Mutating a nanobody against YhbY

The target is the ribosome assembly RNA-binding protein YhbY from Gemmatimonadota.

Target sequence: MTTSPTTGKERAQLRAEANRLTATVHVGHQGADDSAVRSLDDVLRTQELVKVSLSKNAETNPKELARQLAVSTRSEVVQVIGRTATFYRHNPKLKRKDGVRPRV

Starting nanobody, numbered sequentially rather than by an antibody scheme: EVQLVESGGGLVQAGGSLRLSCAASGFTISDANSTWYRQAPGKEREWVAAINDAGAAAYADSVKGRFTISRDNSKNTVYLQMNSLKPEDTAVYYCNVFKIASDGRTLGYWGQGTQVTVSS

This is the structural model for those sequences.
């Protein structure tokens, strides 16, 4: 299944919203294993925008790890800052007023 | 019972090619996320390439342009075509598969690995 790409304006809005998020998923030193993918997918089912903390002990650098997780969860990387990464996945089953902003 | 069997490894000279296979039984590959990892002696396991159920693929920078991940749903098998091999590619290669299940359960499985040795 595919979704329409986000626009540059939409991505800027997502990055602004990401700055307000607290990381709710933690990825351990083993990186993008099935446990990490499961955890991220679970949250993405109820929230379109999810911030993830990445273990300082993971060998894979944060940008590469984020790319691995995005492919594995069918999501987009919104930004990577330090040891955090924020992911967006559209969920048409979620109720929201404006259609493009994540809701909880 | 789920089984993943990697094959296609071996000894090859630098510049050569190998195709690794990960054949699954008891598990359907076509709706799963499949990843190849590798681990050289004394090093941590390294993510190499992945393909998701939608067919989107990603590669580690060290292998882009040389390796291609693919799958054949009719054979329930994931492949890693490795071209222009270098001694640095020497490692045990592991297949990992998992699904994002509709009931919230995600199951992941690992193969036992296949050795790739690239001689200079």
């Amino acid at each position: 299944m595919t979704t329409s790409p986000t626009t540059g304006k939409e991505r800027a809005q997502l990055r602004a919203e990401a700055n307000r998020l607290t990381a709710t998923v933690h990825v351990g030193h083993q990186g993008a294993d099935d446990s990490a993918v499961r955890s991220l997918d679970d949250v993405l089912r109820t929230q379109e925008l999810v911030k993830v903390s990445l273990s300082k002990n993971a060998e894979t650098n944060p940008k590469e790890l984020a790319r691995q997780l995005a492919v594995s969860t069918r999501s987009e990387v919104v930004q990577v800052i330090g040891r955090t990464a924020t992911f967006y996945r559209h969920n048409p089953k979620l109720k929201r007023k404006d259609g493009v902003r994540p809701r909880v | 019972e789920v089984q993943l069997v990697e094959s296609g490894g071996g000894l090859v000279q630098a510049g050569g090619s190998l195709r690794l296979s990960c054949a699954a039984s008891g598990f359907t590959i076509s709706d799963a996320n499949s990843t190849w990892y590798r681990q050289a002696p004394g090093k941590e396991r390294e993510w190499v390439a992945a393909i998701n159920d939608a067919g989107a693929a990603a590669y580690a920078d060290s292998v882009k342009g040389r390796f291609t991940i693919s799958r054949d749903n009719s054979k329930n098998t994931v492949y890693l075509q490795m071209n222009s091999l270098k001694p640095e590619d020497t490692a045990v290669y592991y297949c990992n598969v998992f699904k994002i299940a509709s009931d919230g359960r995600t199951l992941g499985y690992w193969g036992q690995g296949t050795q790739v040795t690239v001689s200079s």

All structures and binding effects here are computed predictions, not experimental findings.

Is binding predicted to be tighter or looser after mutating the binder's phenylalanine 98 to tyrosine and serine 102 to leucine, both in CDR3? Looser. Phe98 rests against the target's Asp34 and Val37, while Ser102 only grazes its Arg45. The variant has no reliable pose, and neither mutation can be blamed separately. The starting design remains the incumbent, the best so far.

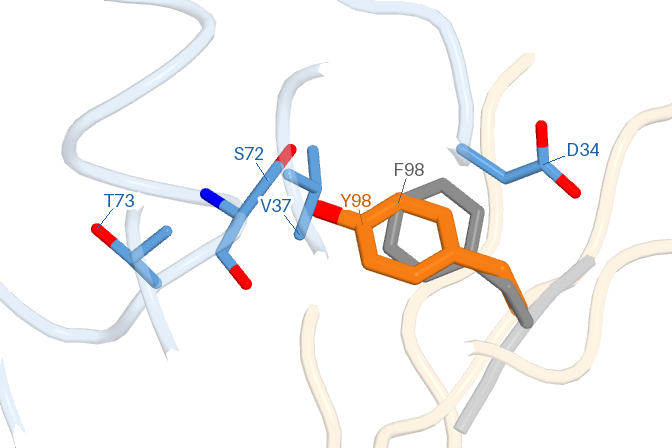
Phenylalanine 98 to tyrosine, overlaid on the earlier pose, with the old side chain gray, the new one orange, and target Asp34, Val37, Ser72 and Thr73 blue. Only one of the repeated predictions is pictured each time, with dashes for its possible hydrogen bonds; a bond that most other predictions lack is treated as absent in the text.

How does glycine 108 to serine, in CDR3, change predicted affinity? It lowers it sharply. Gly108 just brushes the target's Asp34, and the serine variant cannot be placed with confidence, so contacts do not explain the loss.

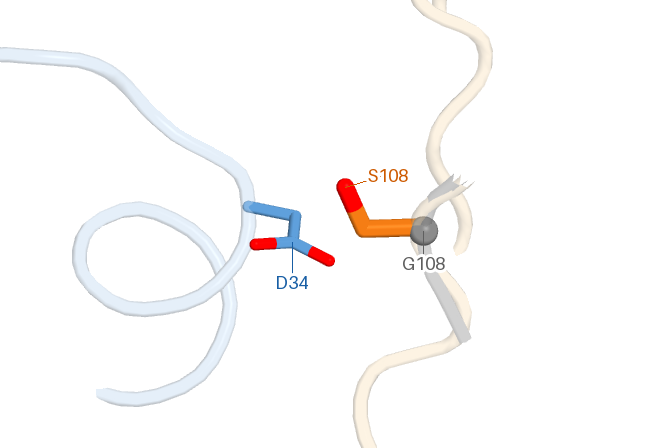
Glycine 108 to serine, overlaid on the earlier pose beside target Asp34.

How would alanine 54 to leucine, in CDR2, change the modelled interaction? It likely wouldn't change it much. Ala54 skims the target's Met1 and Arg74, whereas leucine settles against Arg74, as does the binder's Asp53. The binder's Trp47 also gains contact with target Ala32, but its Phe98 leaves target Asp34. These shifts may cancel, and the incumbent stays.

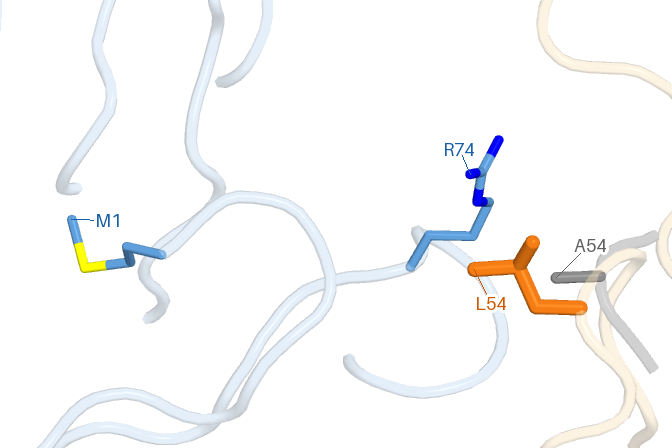
Alanine 54 to leucine, with target Met1 and Arg74.

What consequence does alanine 56 to leucine, also in CDR2, have for binding? Predicted binding becomes weaker. Ala56 lies at the edge of contact with the target's Val71. Leucine may be too large there, though the variant gives no dependable pose to confirm this.

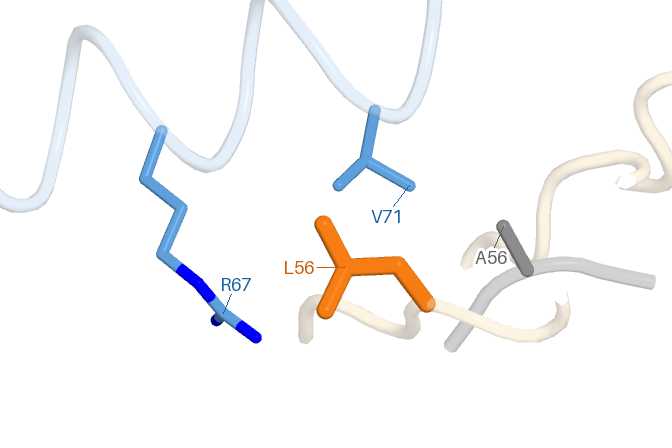
Alanine 56 to leucine, with target Arg67 and Val71.

Tighter or looser binding after asparagine 33 to valine, in CDR1? Tighter, the model predicts. Asn33 lies against the target's Ser72 and hydrogen bonds to its backbone. Valine gives up the bond but keeps the contact, suggesting that a compact nonpolar fit is worth more here. The binder's Asp53 and Ala58 gain packing against target Arg74 and Arg67 respectively, while its Phe98 loses target Asp34. Val33 is carried forward.

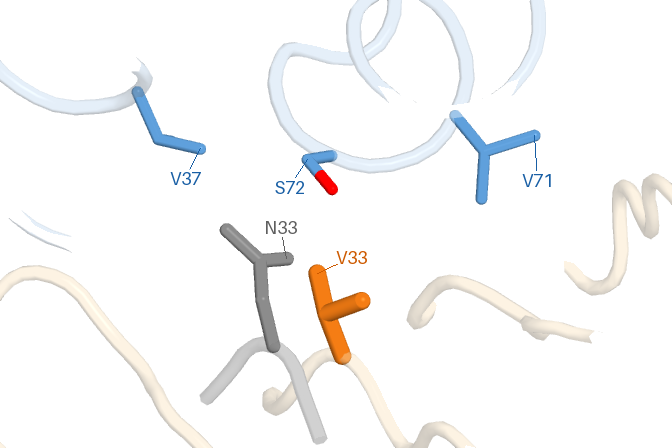
Asparagine 33 to valine, with target Val37, Val71 and Ser72.

How does aspartate 53 to tyrosine, in CDR2, change affinity for the target? It is predicted to lower it greatly. Asp53 lies against the target's Arg74 and forms a salt bridge with it. A neutral ring cannot replace that charge pairing, which may be why no convincing pose emerges.

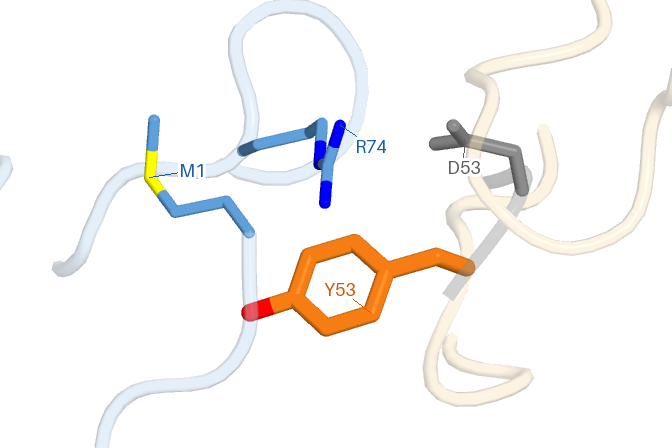
Aspartate 53 to tyrosine, with target Met1 and Arg74.

How would alanine 54 to leucine change the interaction now that the binder carries Val33? It would strengthen it, by prediction. Ala54 grazes target Arg74, and leucine only brushes Met1, Thr2 and Arg74. Elsewhere, backbone hydrogen bonds appear from binder Asp31 to target Arg74 and from binder Ala101 to target Arg45, while binder Thr106 leaves target Asp34. The benefit may therefore be indirect, arising from how the loops sit. Leu54 joins the incumbent.

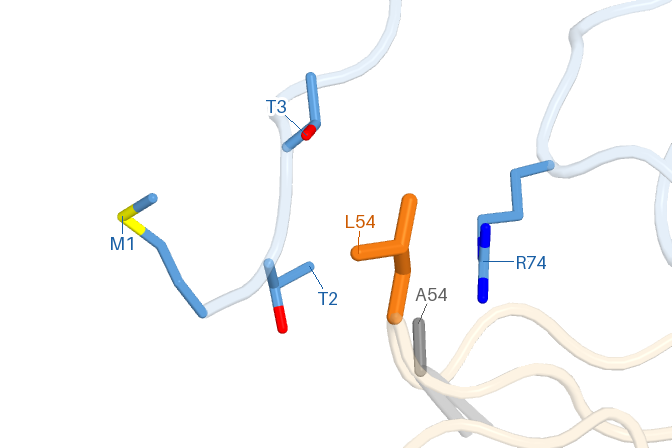
Alanine 54 to leucine, with target Met1, Thr2, Thr3 and Arg74.

What does phenylalanine 98 to arginine do to binding? Very little, in the prediction. Phe98 now contacts the target's Val37 and Ser72. Arginine instead forms a salt bridge with target Asp34 and a hydrogen bond to Ser72, but the backbone bonds from binder Asp31 and Ala101 disappear. The trade seems roughly even, and this step is not kept.

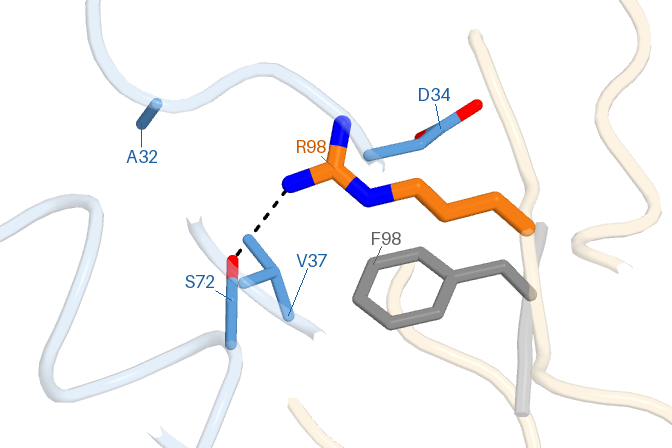
Phenylalanine 98 to arginine, with target Ala32, Asp34, Val37 and Ser72.

Is modelled binding tighter or looser after alanine 58 to leucine, in CDR2? Much looser. Ala58 sits against Arg67 on a target helix. The variant has no trustworthy pose, but a plausible reading is that the gap fits a methyl group and little more.

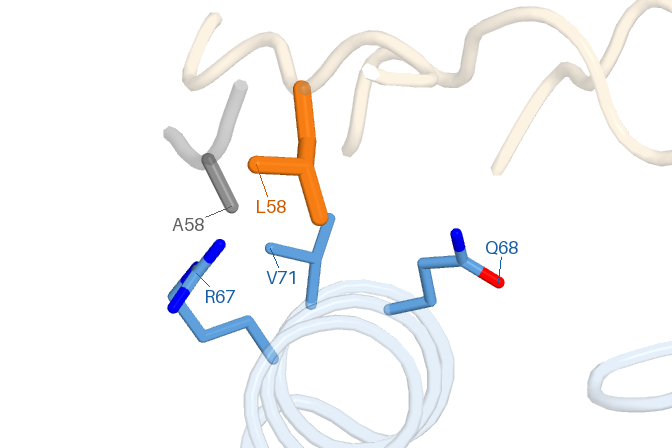
Alanine 58 to leucine, with target Arg67, Gln68 and Val71.

How do valine 33 to leucine in CDR1 and alanine 57 to valine in CDR2 change predicted affinity? They leave it about the same. Leu33 still meets target Ser72, and Val57, like alanine, hardly reaches target Val71. Binder Phe98 regains target Asp34. Against that, binder Asp31 loses its backbone bond to target Arg74, and binder Ala58 and Tyr59 lose their packing and backbone bond, respectively, to target Arg67. Neither mutation is kept.

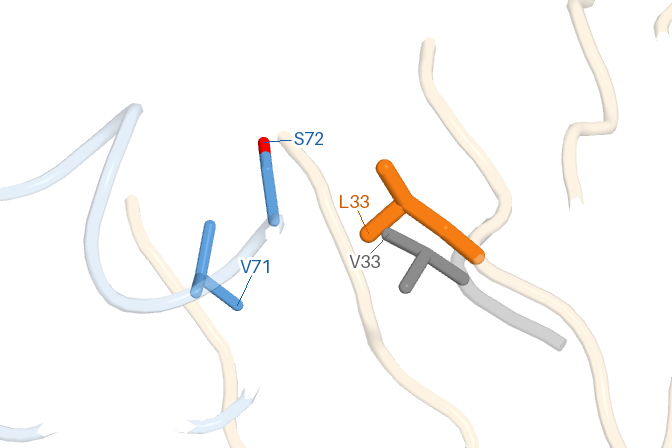
Valine 33 to leucine, with target Val71 and Ser72.

How would valine 33 to lysine, together with glycine 104 to aspartate in CDR3, change the interaction? It is expected to weaken it severely. Val33 rests on target Ser72, and Gly104 makes a backbone hydrogen bond to target Arg38. Lysine might bury a charge, or aspartate might distort a turn that needs glycine. With both changed and no reliable pose, the cause stays open.

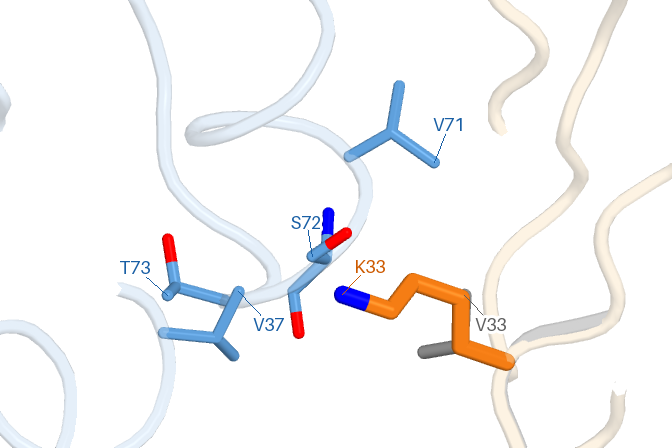
Valine 33 to lysine, overlaid on the earlier pose with target Val37, Val71, Ser72 and Thr73.

What consequence does aspartate 53 to phenylalanine have? Predicted binding becomes far weaker. The salt bridge to target Arg74 is again impossible, and the variant cannot be placed confidently. Both aromatic replacements fare badly, pointing to the lost charge, the added bulk, or both.

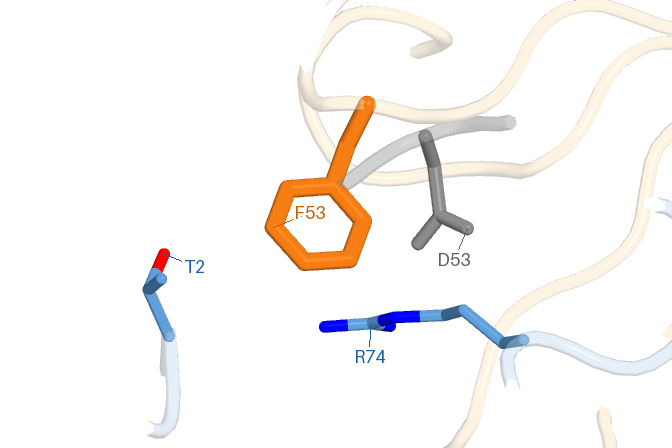
Aspartate 53 to phenylalanine, with target Thr2 and Arg74.

Tighter or looser binding after phenylalanine 98 to arginine and glycine 108 to serine together? Tighter, as modelled, and both enter the incumbent. Where Phe98 meets target Val37 and Ser72, Arg98 lies along Val37 and Asp34 and forms a salt bridge with the latter. Gly108 has no steady contact, but Ser108 hydrogen bonds to that same Asp34. Binder Asn52 also gains packing against target Arg74, while binder Ala101 loses its bond to target Arg45.

Arginine alone makes little difference to the same incumbent, so the serine tips the balance here, although alone it badly hurts the starting design. Perhaps arginine positions the loop so that both can engage Asp34, though the binder's Val33 and Leu54 may also matter.

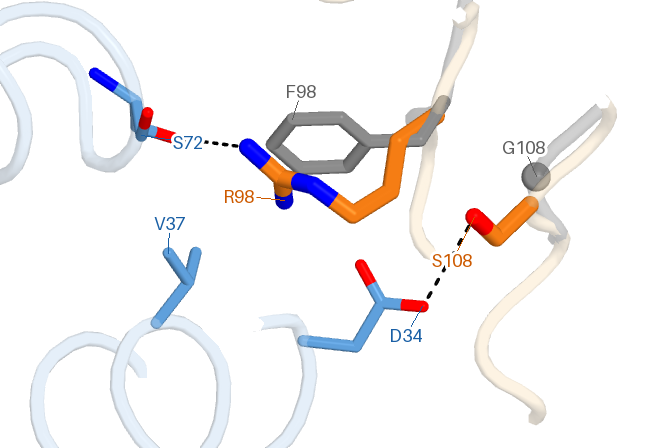
Phenylalanine 98 to arginine and glycine 108 to serine, with target Asp34, Val37 and Ser72.

How does threonine 106 to leucine, in CDR3, change computed affinity? It lowers it. Thr106 hydrogen bonds to target Arg38, whereas leucine has no hydroxyl and lies against the charged target Asp34, probably a poor exchange. Binder Tyr59 also loses its backbone bond to target Arg67, and binder Arg98 slips off target Val37.

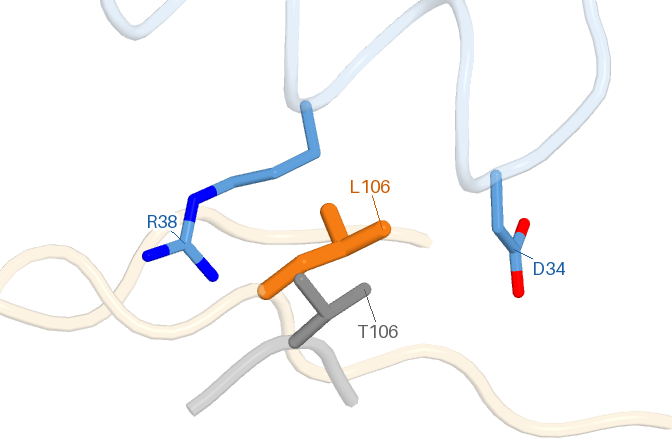
Threonine 106 to leucine, with target Asp34 and Arg38.

How would asparagine 52 to tyrosine, in CDR2, change the predicted interaction? It would weaken it greatly. Asn52 fits against the target's Val71 and Arg74 and hydrogen bonds to the Val71 backbone. A large ring probably cannot reproduce that short-range bond, though the variant offers no credible pose to inspect.

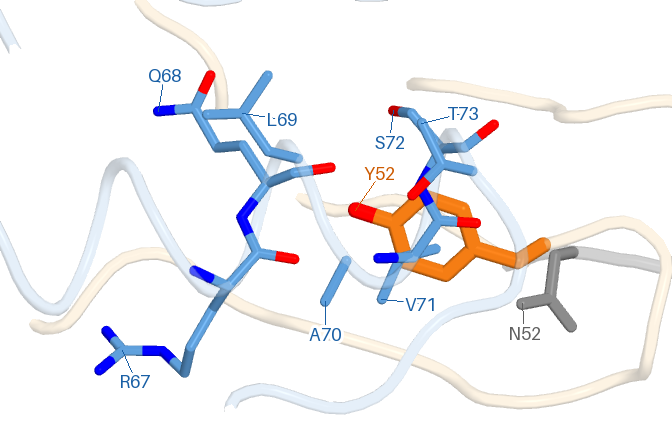
Asparagine 52 to tyrosine, overlaid on the earlier pose with target residues Arg67 through Thr73.

What does serine 102 to glycine, in CDR3, do to binding? Predicted binding is essentially unchanged. Neither residue holds a steady contact with the target, so there is probably little to gain or lose, and the incumbent stays.

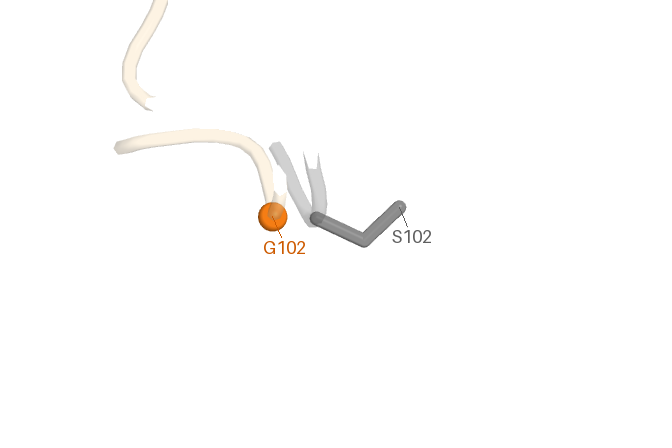
Serine 102 to glycine, with no target residue close enough to draw.

The best design overall carries asparagine 33 to valine, alanine 54 to leucine, phenylalanine 98 to arginine and glycine 108 to serine. It is predicted to bind far better than the start, with a confidently modelled interface.

Its sequence: EVQLVESGGGLVQAGGSLRLSCAASGFTISDAVSTWYRQAPGKEREWVAAINDLGAAAYADSVKGRFTISRDNSKNTVYLQMNSLKPEDTAVYYCNVRKIASDGRTLSYWGQGTQVTVSS

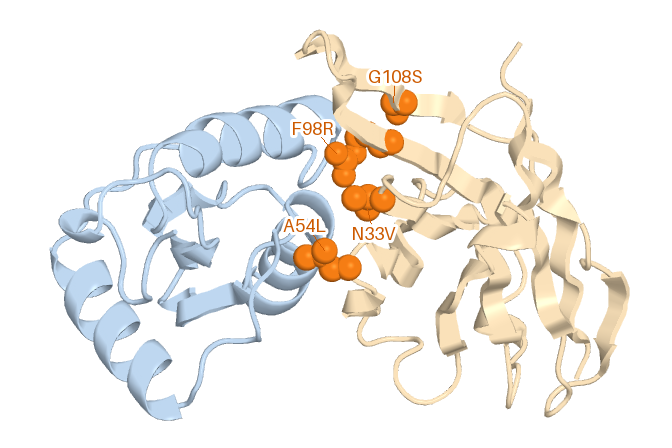
The whole final complex, with the target pale blue, the binder pale orange and the mutated side chains as orange spheres.

What does this target want from a binder? The predictions favor matching partners for its charged side chains. The binder's Asp53 pairs with target Arg74, its Arg98 and Ser108 share target Asp34, and its Thr106 and Gly104 backbone hydrogen bond to target Arg38. Around the target's Arg67, Val71 and Ser72, they favor compact binder residues: asparagine at 52, alanine at 56 and 58, and nonpolar valine at 33, where leucine also seems tolerated. Binder Trp47 against target Glu64 and Gln68, binder Asp61 paired with target Arg67, and binder Ile100 against target Asp41 add contacts that no step tests.

The predictions disfavor aromatic rings at binder positions 52 and 53, leucine at 56, 58 or 106, and the pairs Lys33 with Asp104 and Tyr98 with Leu102. They also favor judging mutations in context: Leu54 helps only once Val33 is present, and Ser108 helps in the later design with Arg98 but harms the starting one.